# Fitting an antibody to the strands and acidic loops of a beta-barrel

The surface covered by the antibody was a stretch of beta strands bearing hydrophobic side chains, bordered by loops rich in aspartate and glutamate. It belonged to the target, an outer membrane beta-barrel protein from Pseudoalteromonas. Every structure and binding effect described here was predicted by computation, not measured.

Target sequence: MIFLSGQYQTMGNSDDGVDVDLNWLSAGIGYRTAIGANTDFYGLATYENVELEASYRGSSASNDENGYSLSVGVRSMVSDNIELDGRVGNVDIADESETSFSVGARYYINNNVSLGANYTSLDELDLVSLTARYSF

Starting antibody Fv: VH: EVQLVQSGAEVKKPGESLKISCKGSGYFFLFSVIGWVRQMPGKGLEWMGIIIYSPQLTRYSPSFQGQVTISADKSITTAYLQWSSLKASDTAMYYCARQNILSSHGDEYWGQGTLVTVSS VL: DIVMTQTPLSSPVTLGQPASISCRSSQSLLNKKGINRLSWLQQRPGQPPRLLIYKASNRASGVPDRFSGSGAGTDFTLKISRVEAEDVGVYYCMQRLELPFTFGGGTKVEIK

The predicted pose of the binder on its target:
Amino acid sequence: MIFLSGQYQTMGNSDDGVDVDLNWLSAGIGYRTAIGANTDFYGLATYENVELEASYRGSSASNDENGYSLSVGVRSMVSDNIELDGRVGNVDIADESETSFSVGARYYINNNVSLGANYTSLDELDLVSLTARYSF
Amino acid sequence: EVQLVQSGAEVKKPGESLKISCKGSGYFFLFSVIGWVRQMPGKGLEWMGIIIYSPQLTRYSPSFQGQVTISADKSITTAYLQWSSLKASDTAMYYCARQNILSSHGDEYWGQGTLVTVSS
Amino acid sequence: DIVMTQTPLSSPVTLGQPASISCRSSQSLLNKKGINRLSWLQQRPGQPPRLLIYKASNRASGVPDRFSGSGAGTDFTLKISRVEAEDVGVYYCMQRLELPFTFGGGTKVEIK
């Protein structure tokens, strides 16, 4: 069963004398198959766009980089509308790659539309994200 | 493992140019702030400037503005410190240091240093 | 520029005894988030500097718990509860509140 996934993440840091903002957009396609009554195994391929903006005393600069991610995961319905998820993958951006680990929860509004929240560990980063999924 | 490896020691004459390097590994270089620090013989530490690797924003200490150039080459994960015309007073140890620009944990790593000797 | 003043310049100590190093800034190092932007670095003989303490009181990874940082605003202290032979070196405070970042003059810790 094919599904679409979109994700937007943002974070900032001003602790090093320069204000930095990160915006991270992900979009992709996955495929899932049942491995239990309430549990699916899936693969997911996403395009990644990471924008960094740095500013200091009215001067600013920004840049964005593109990449991709390949991941596999397991998700399980723990109620009629709530799904828990675990994922491991590899993220390649600007010709650099690292392993990612993610856990999350998702609420199904209906059979086709759901909203979720994830925690992802990637290299030195801990990211919290909001996700949307459309299921055919 | 995070590593910063600097280029080897240099012996130069006044008026010569020099470019020393700091190559990083073991982390996303995309999220790096690389700082350069001078330590003159028997003296303390002096902050020279930084480069934010992306979007390549550079800031210098006023004492070093116009005296050196800080740059980076993304393709080989390397930051540089460069002089167009060395002076005898540039004799010192030069360190690079890296922090992640998004980290709140104070993860900071230092290169081994590059000794630059400028003498007639 | 923020001026950082360290005392003492030299701190000879007997092995196993405490050492205390003071750092004072020319202006408050408290940022708008209420965080003191002060770090302590250690430089052992012949080695590059190493981060010991960040944000005035947080130990960096791998730093023994005999090192502690305290203070706020303009007055900061690094303490070594029981000095060991490996603690010999020069210690620097560094402000990270605003560019240009600046260091204290250093304090040499040595065994007497």
């Amino acid at each position: 069963m094919i599904f679409l996934s979109g994700q937007y993440q943002t974070m900032g840091n001003s602790d090093d004398g320069v204000d930095v903002d990160l915006n991270w957009l992900s979009a992709g396609i996955g495929y899932r198959t049942a491995i239990g009554a309430n549990t699916d195994f899936y693969g997911l391929a996403t395009y990644e766009n990471v924008e960094l903006e740095a500013s200091y005393r009215g001067s600013s600069a920004s840049n964005d980089e593109n990449g991709y991610s390949l991941s596999v995961g397991v998700r399980s319905m723990v109620s009629d509308n709530i799904e828990l998820d675990g994922r491991v993958g590899n993220v390649d951006i600007a010709d650099e790659s690292e392993t990612s680990f993610s856990v999350g929860a998702r609420y199904y509004i209906n059979n086709n539309v759901s909203l979720g929240a994830n925690y992802t560990s990637l290299d030195e980063l801990d990211l919290v994200s909001l996700t949307a999924r459309y299921s055919f | 493992e995070v590593q910063l490896v600097q280029s080897g020691a240099e012996v130069k004459k006044p008026g010569e140019s020099l470019k020393i390097s700091c190559k990083g590994s073991g982390y996303f270089f995309l999220f790096s702030v690389i700082g350069w620090v001078r330590q003159m013989p028997g003296k303390g530490l002096e902050w020279m400037g930084i480069i934010i690797y992306s979007p390549q924003l550079t800031r210098y200490s006023p004492s070093f503005q116009g005296q050196v150039t800080i740059s980076a080459d993304k393709s080989i994960t390397t930051a540089y410190l460069q002089w167009s015309s060395l002076k005898a007073s540039d004799t010192a140890m030069y360190y690079c240091a890296r922090q992640n620009i998004l980290s709140s944990h104070g993860d900071e790593y230092w290169g081994q240093g590059t000794l630059v000797t400028v003498s007639s | 520029d923020i001026v950082m003043t360290q005392t003492p310049l030299s701190s000879p100590v007997t092995l196993g005894q405490p050492a205390s190093i003071s750092c004072r800034s020319s202006q408050s190092l408290l940022n708008k988030k209420g965080i003191n932007r002060l770090s302590w670095l250690q430089q052992r003989p012949g080695q590059p500097p190493r981060l010991l303490i960040y944000k005035a009181s947080n130990r960096a990874s791998g730093v023994p718990d005999r090192f502690s940082g305290s203070g706020a605003g303009t007055d900061f202290t690094l303490k070594i509860s029981r000095v060991e032979a490996e603690d010999v070196g020069v210690y620097y405070c560094m402000q990270r509140l605003e560019l240009p970042f600046t260091f204290g003059g250093g304090t040499k810790v040595e065994i007497k």

Antibody residues carry the prefix H: for the heavy chain or L: for the light chain and are numbered sequentially along each chain. Target residues have no prefix. Each variant was made from, and compared with, the current lead, which was initially the starting design.

## CDR-H3 and the light chain

With H:L102→Q and L:R37→K, the antibody was predicted to bind about as avidly as before. In CDR-H3, H:L102 had rested against M11, V20, L22 and L125. Glutamine gave up V20 and L22 but reached D126, forming a hydrogen bond to its backbone. In CDR-L1, lysine preserved the arginine's salt bridge to D16 while losing its contacts with D15. New polar contacts may have offset the losses, although the two mutations were not separated. Neither was kept.

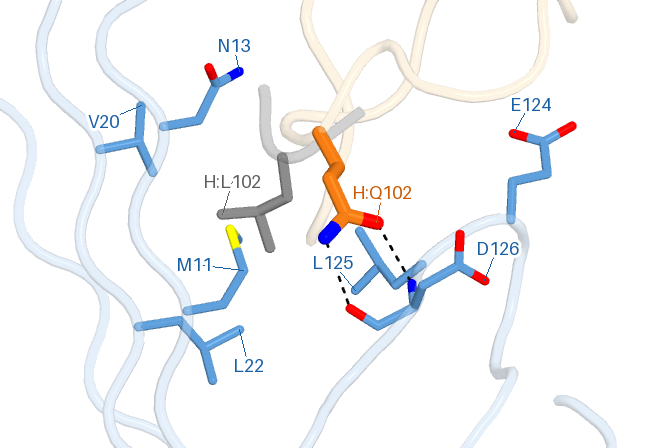
The H:L102→Q site, with the old side chain in gray, the new one in orange, and target residues including M11, V20, L22, L125 and D126 in blue. Dashes in these pictures mark polar contacts in a single prediction; some don't hold up in repeat predictions, and the text doesn't count them.

Per the model, H:S103→A probably left recognition of the target intact. Serine and alanine alike only grazed N13, so the hydroxyl of this CDR-H3 residue appeared to contribute little. The current lead retained serine.

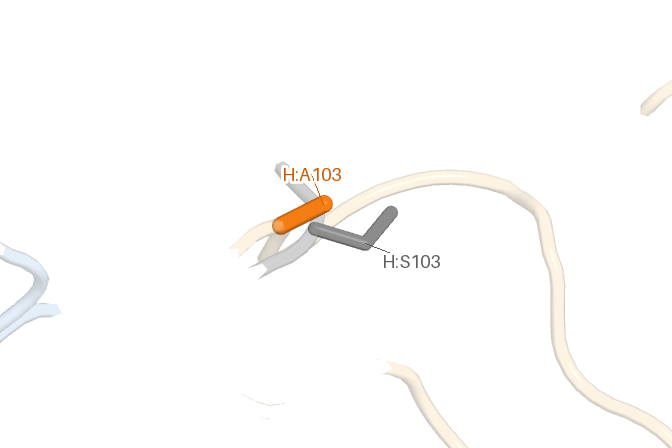
The H:S103→A site, with no target residue near enough to be drawn.

Combining H:N100→H with L:F101→L had no appreciable effect on computed binding. Histidine lost the asparagine's hydrogen bond to E124 but lay against both E124 and L125. In CDR-L3, leucine touched D16 just as phenylalanine had, and nearby L:R96 gained a salt bridge to that aspartate. The variant seemed to exchange comparable contacts, and it was set aside.

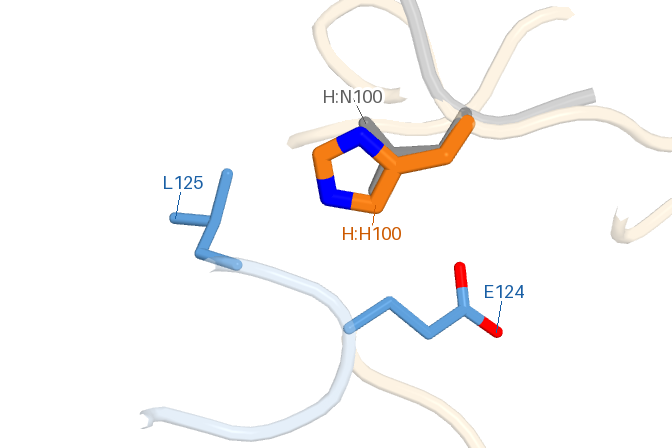
H:N100→H beside target residues E124 and L125.

With L:R37→L alone, the antibody was expected to bind much as before. Leucine still leaned on D15, but it could reproduce neither the hydrogen bond to the D15 backbone nor the salt bridge to D16. Charge pairs near solvent often yield little net energy because both partners must shed water, which may explain the tolerance. Arginine stayed.

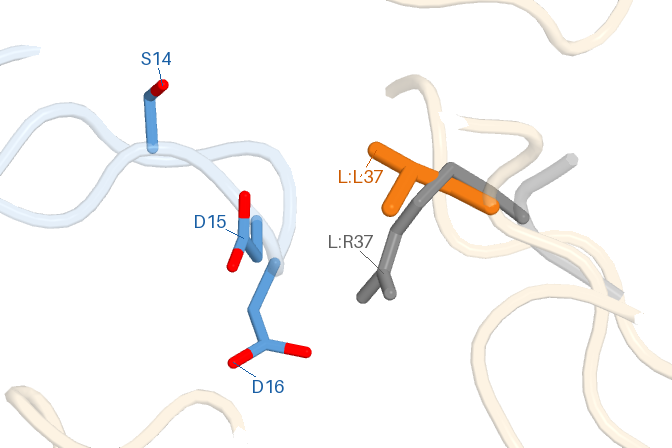
L:R37→L beside target residues S14, D15 and D16.

## CDR-H1 against the strands

H:F28→V probably impaired recognition, according to the model. Phenylalanine had spanned E96, S97, E98, L122 and D123, and its backbone had made a hydrogen bond to D123. Valine retained only the contact with E98. Although this patch was largely polar, a broad ring can cover the carbon portions of polar residues, and a short, branched side chain apparently lacked the reach. The mutation was discarded.

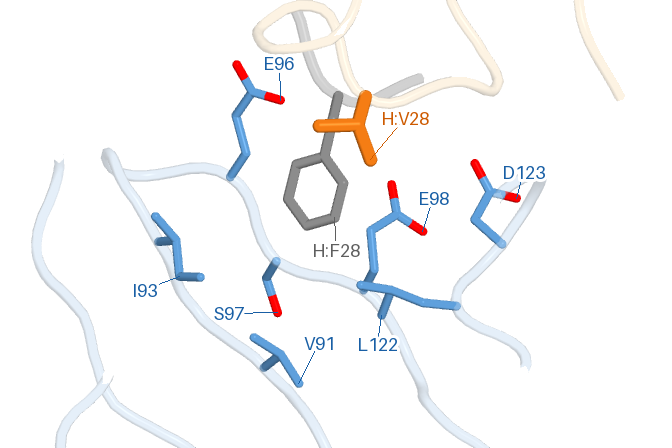
H:F28→V among target residues including E96, S97, E98, L122 and D123.

H:F28→N greatly weakened predicted binding. The antibody could no longer be placed reliably on the target, so no contacts could be assigned to asparagine. Taken together with valine, the result suggested that this site depended on a large nonpolar surface, which a small amide could not supply. The current lead kept phenylalanine.

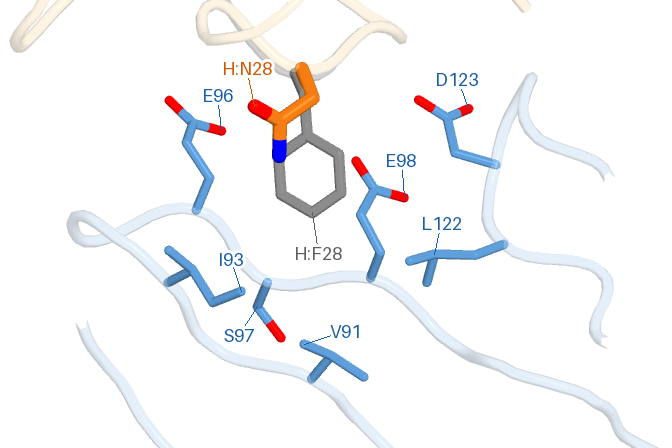
The H:F28→N site with target residues including E96, S97, E98, L122 and D123.

## CDR-H3 and CDR-L1 at the acidic loops

With H:I101→P, the antibody was predicted to bind more avidly. Proline preserved both the packing against V20 and the backbone hydrogen bond to N13, so its own contacts did not explain the gain. Around it, H:S103 formed a hydrogen bond to the E124 backbone, H:S104 formed one to D126, and H:D107 no longer sat close to the like charge of E124, although some packing on L22 and L125 was lost. Proline restricts backbone rotation and may have favored a better-fitting loop shape. This variant became the current lead.

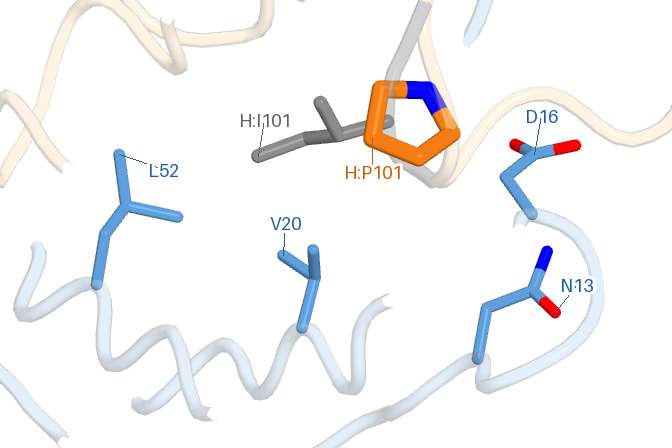
H:I101→P with target residues N13, D16, V20 and L52.

In the model, H:Q99→R probably enhanced recognition. Glutamine had offered D16 a hydrogen bond, whereas arginine formed a salt bridge with it, and H:V33 also came into contact with that aspartate. A positive charge plausibly suited this approach to the acidic loop. Since the salt bridge from L:R37 to the same residue had been dispensable, placement seemed to matter as much as charge. The mutation was carried forward.

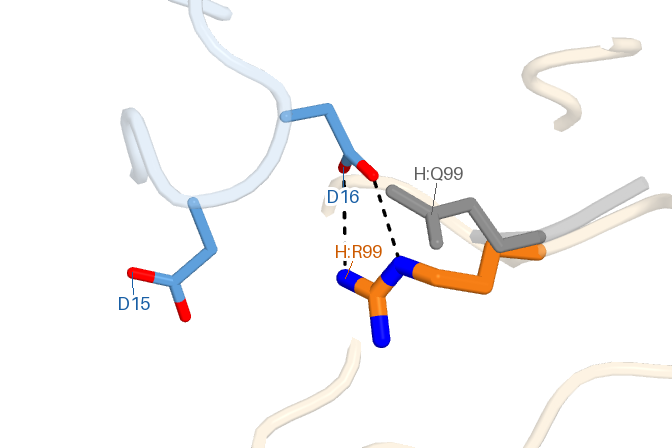
H:Q99→R beside target residues D15 and D16.

H:S103→A together with L:R37→E left computed binding essentially unchanged. Alanine replaced the serine's hydrogen bond to the E124 backbone with simple packing on E124. Glutamate lost the arginine's hold on D15 and put a negative charge near D15 and D16. Such an arrangement is normally repulsive, but a new salt bridge from H:R99 to D15 may have compensated. Neither mutation was adopted.

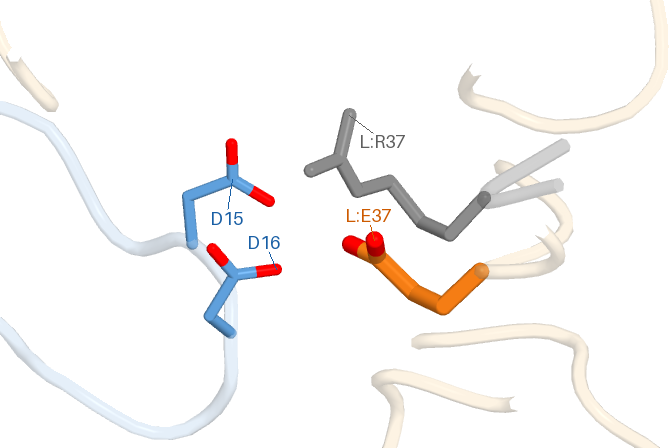
L:R37→E beside target residues D15 and D16.

## CDR-H2 along the strands from L52 to E65

With H:L57→F and L:I35→D, the antibody was expected to bind more avidly. Leucine had touched only A54, while phenylalanine spread across V18, A54, S55, Y56, S59 and S60. Neither residue at light-chain position 35 made a lasting target contact. Elsewhere, H:R59 gained a hydrogen bond to S59 and L:K33 a salt bridge to D15. The wider aromatic footprint offered a plausible explanation, but an indirect contribution from L:D35 could not be excluded. Both mutations entered the current lead.

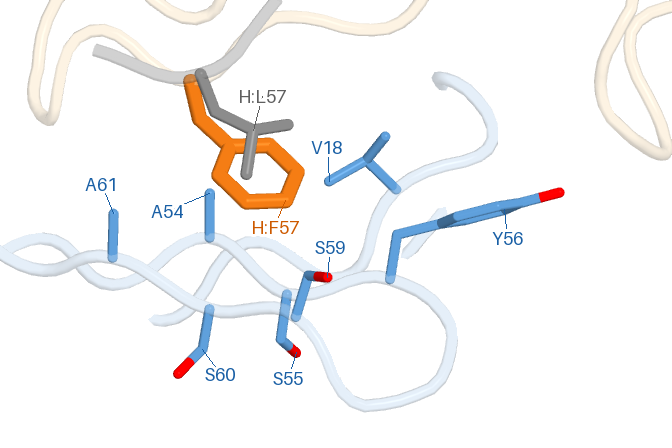
H:L57→F with target residues including V18, A54, S55, Y56, S59 and S60.

Per the model, the pair H:S54→F and H:F57→R probably impaired recognition. H:F54 exchanged the serine's hydrogen bond to N63 for packing against L52, N63, D64 and E65. H:R57 made a hydrogen bond to S59 and touched A61, but surrendered the ring's broad coverage. That loss may have outweighed the new packing, or the added bulk at H:F54 may itself have been unfavorable. The pair was dropped.

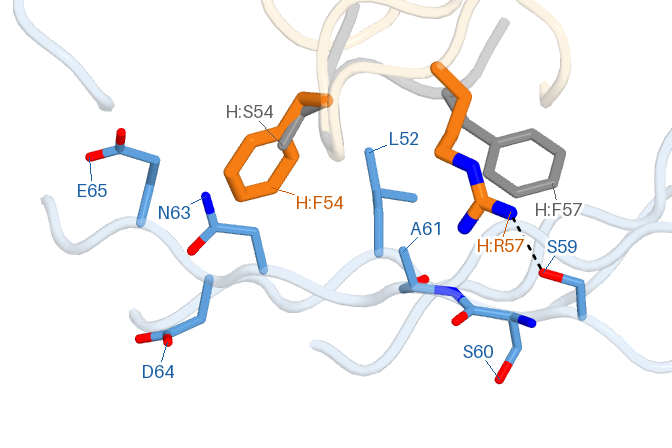
H:S54→F and H:F57→R with target residues including L52, S59, A61, N63, D64 and E65.

H:I52→V with H:Y53→I improved predicted binding. Although smaller than isoleucine, H:V52 kept the contact with A54 and added V20. Its neighbor had no persistent target contact as either tyrosine or isoleucine. Further packing appeared between H:I50 and V18, H:F28 and L122, and H:R99 and D16. The two smaller side chains may have let the antibody settle more closely, though neither could be credited alone. Both were carried forward.

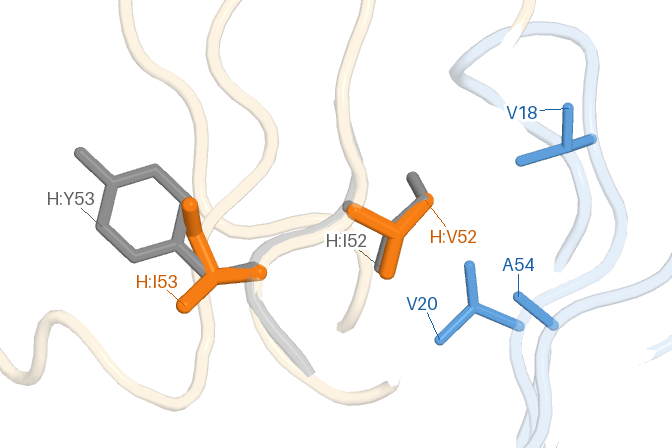
H:I52→V and H:Y53→I with target residues V18, V20 and A54.

## The edge of CDR-H3 and the CDR-H1 contact near E65

With H:S104→K, the modelled antibody bound about as well as before. Serine had no steady partner on the target in the current lead, and lysine found none either. An extra positive charge apparently offered little without a carboxylate to engage, even against this acidic target. Serine was retained.

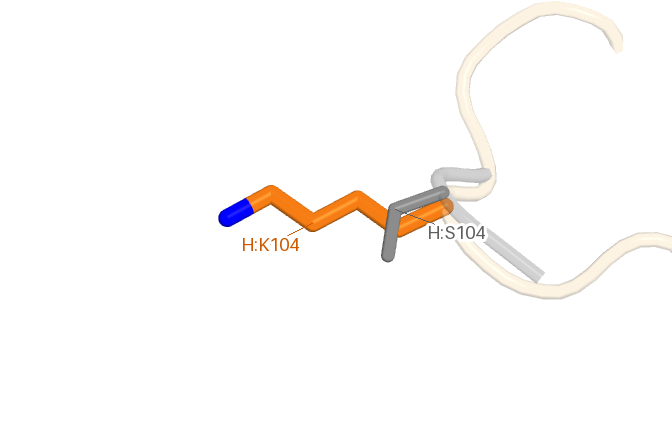
The H:S104→K site, with no target residue close enough to be shown.

H:L30→I probably left recognition intact in the model. Leucine had contacted L52 and E65 and made a backbone hydrogen bond to E96. Isoleucine kept E65, traded L52 for I93 and lost that bond, while H:S54 gained a hydrogen bond to E65. The site seemed to accommodate either branching pattern, and the current lead was unchanged.

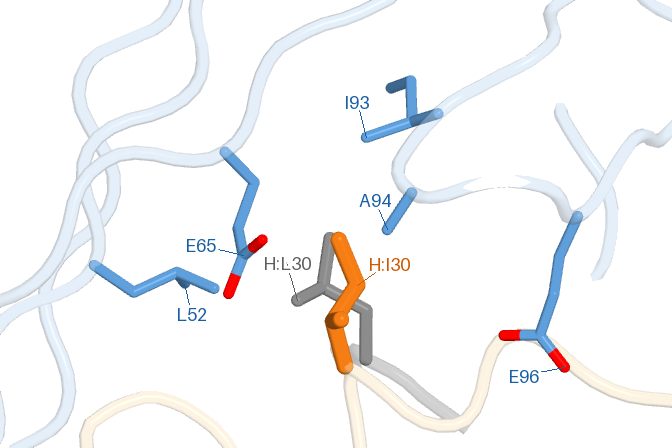
H:L30→I with target residues L52, E65, I93, A94 and E96.

Combining H:L30→I and H:S104→K had no clear effect on predicted binding. Isoleucine again lay against E65 and I93, and lysine merely brushed E124 and D126. Two individually neutral mutations thus showed no sign of cooperating, and neither was kept.

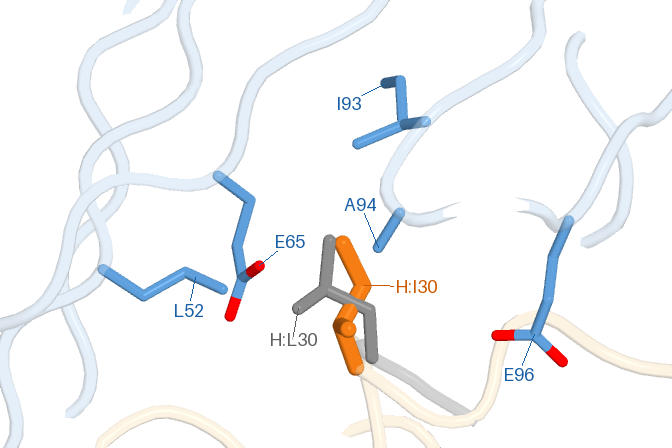
H:L30→I in the paired variant, with target residues L52, E65, I93, A94 and E96.

## The whole interface

The best design overall carried H:I52→V, H:Y53→I, H:L57→F, H:Q99→R, H:I101→P and L:I35→D. It was predicted to bind far better than the starting antibody, and its interface was modelled with confidence.

Final sequence: VH: EVQLVQSGAEVKKPGESLKISCKGSGYFFLFSVIGWVRQMPGKGLEWMGIIVISPQFTRYSPSFQGQVTISADKSITTAYLQWSSLKASDTAMYYCARRNPLSSHGDEYWGQGTLVTVSS VL: DIVMTQTPLSSPVTLGQPASISCRSSQSLLNKKGDNRLSWLQQRPGQPPRLLIYKASNRASGVPDRFSGSGAGTDFTLKISRVEAEDVGVYYCMQRLELPFTFGGGTKVEIK

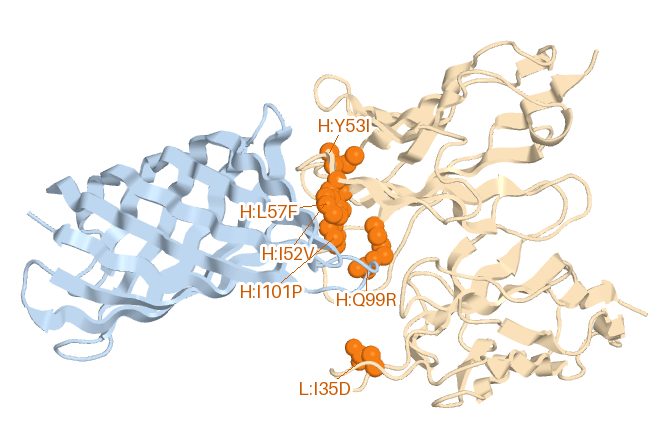
The final complex, with the target in pale blue, the antibody in pale orange and the side chains that differ from the start as orange spheres.

The predictions favored an interface carried mainly by the heavy chain, with broad nonpolar side chains laid over the strands. The clearest case was the ring of H:F28 across E96 to E98 and L122. A second ring at H:F57, over A54 to Y56 and S59 to S60, was supported by paired mutations only, as were the compact H:V52 and H:I53. H:F31 and H:L102 covered the hydrophobic patch around L22, V50, L52 and L125, although the former was never varied and the latter tolerated glutamine in one pair. In CDR-H3, the predictions preferred a positive charge at H:R99 facing D16 and a constrained backbone at H:P101 beside N13 and V20.

The changes to avoid, by these predictions, were small side chains in place of H:F28 and the combination of H:F54 with H:R57. The substitutions tried at L:R37, H:L30, H:N100, H:S103 and H:S104 were tolerated without benefit. Added positive charge was favored only where it directly engaged an acidic side chain.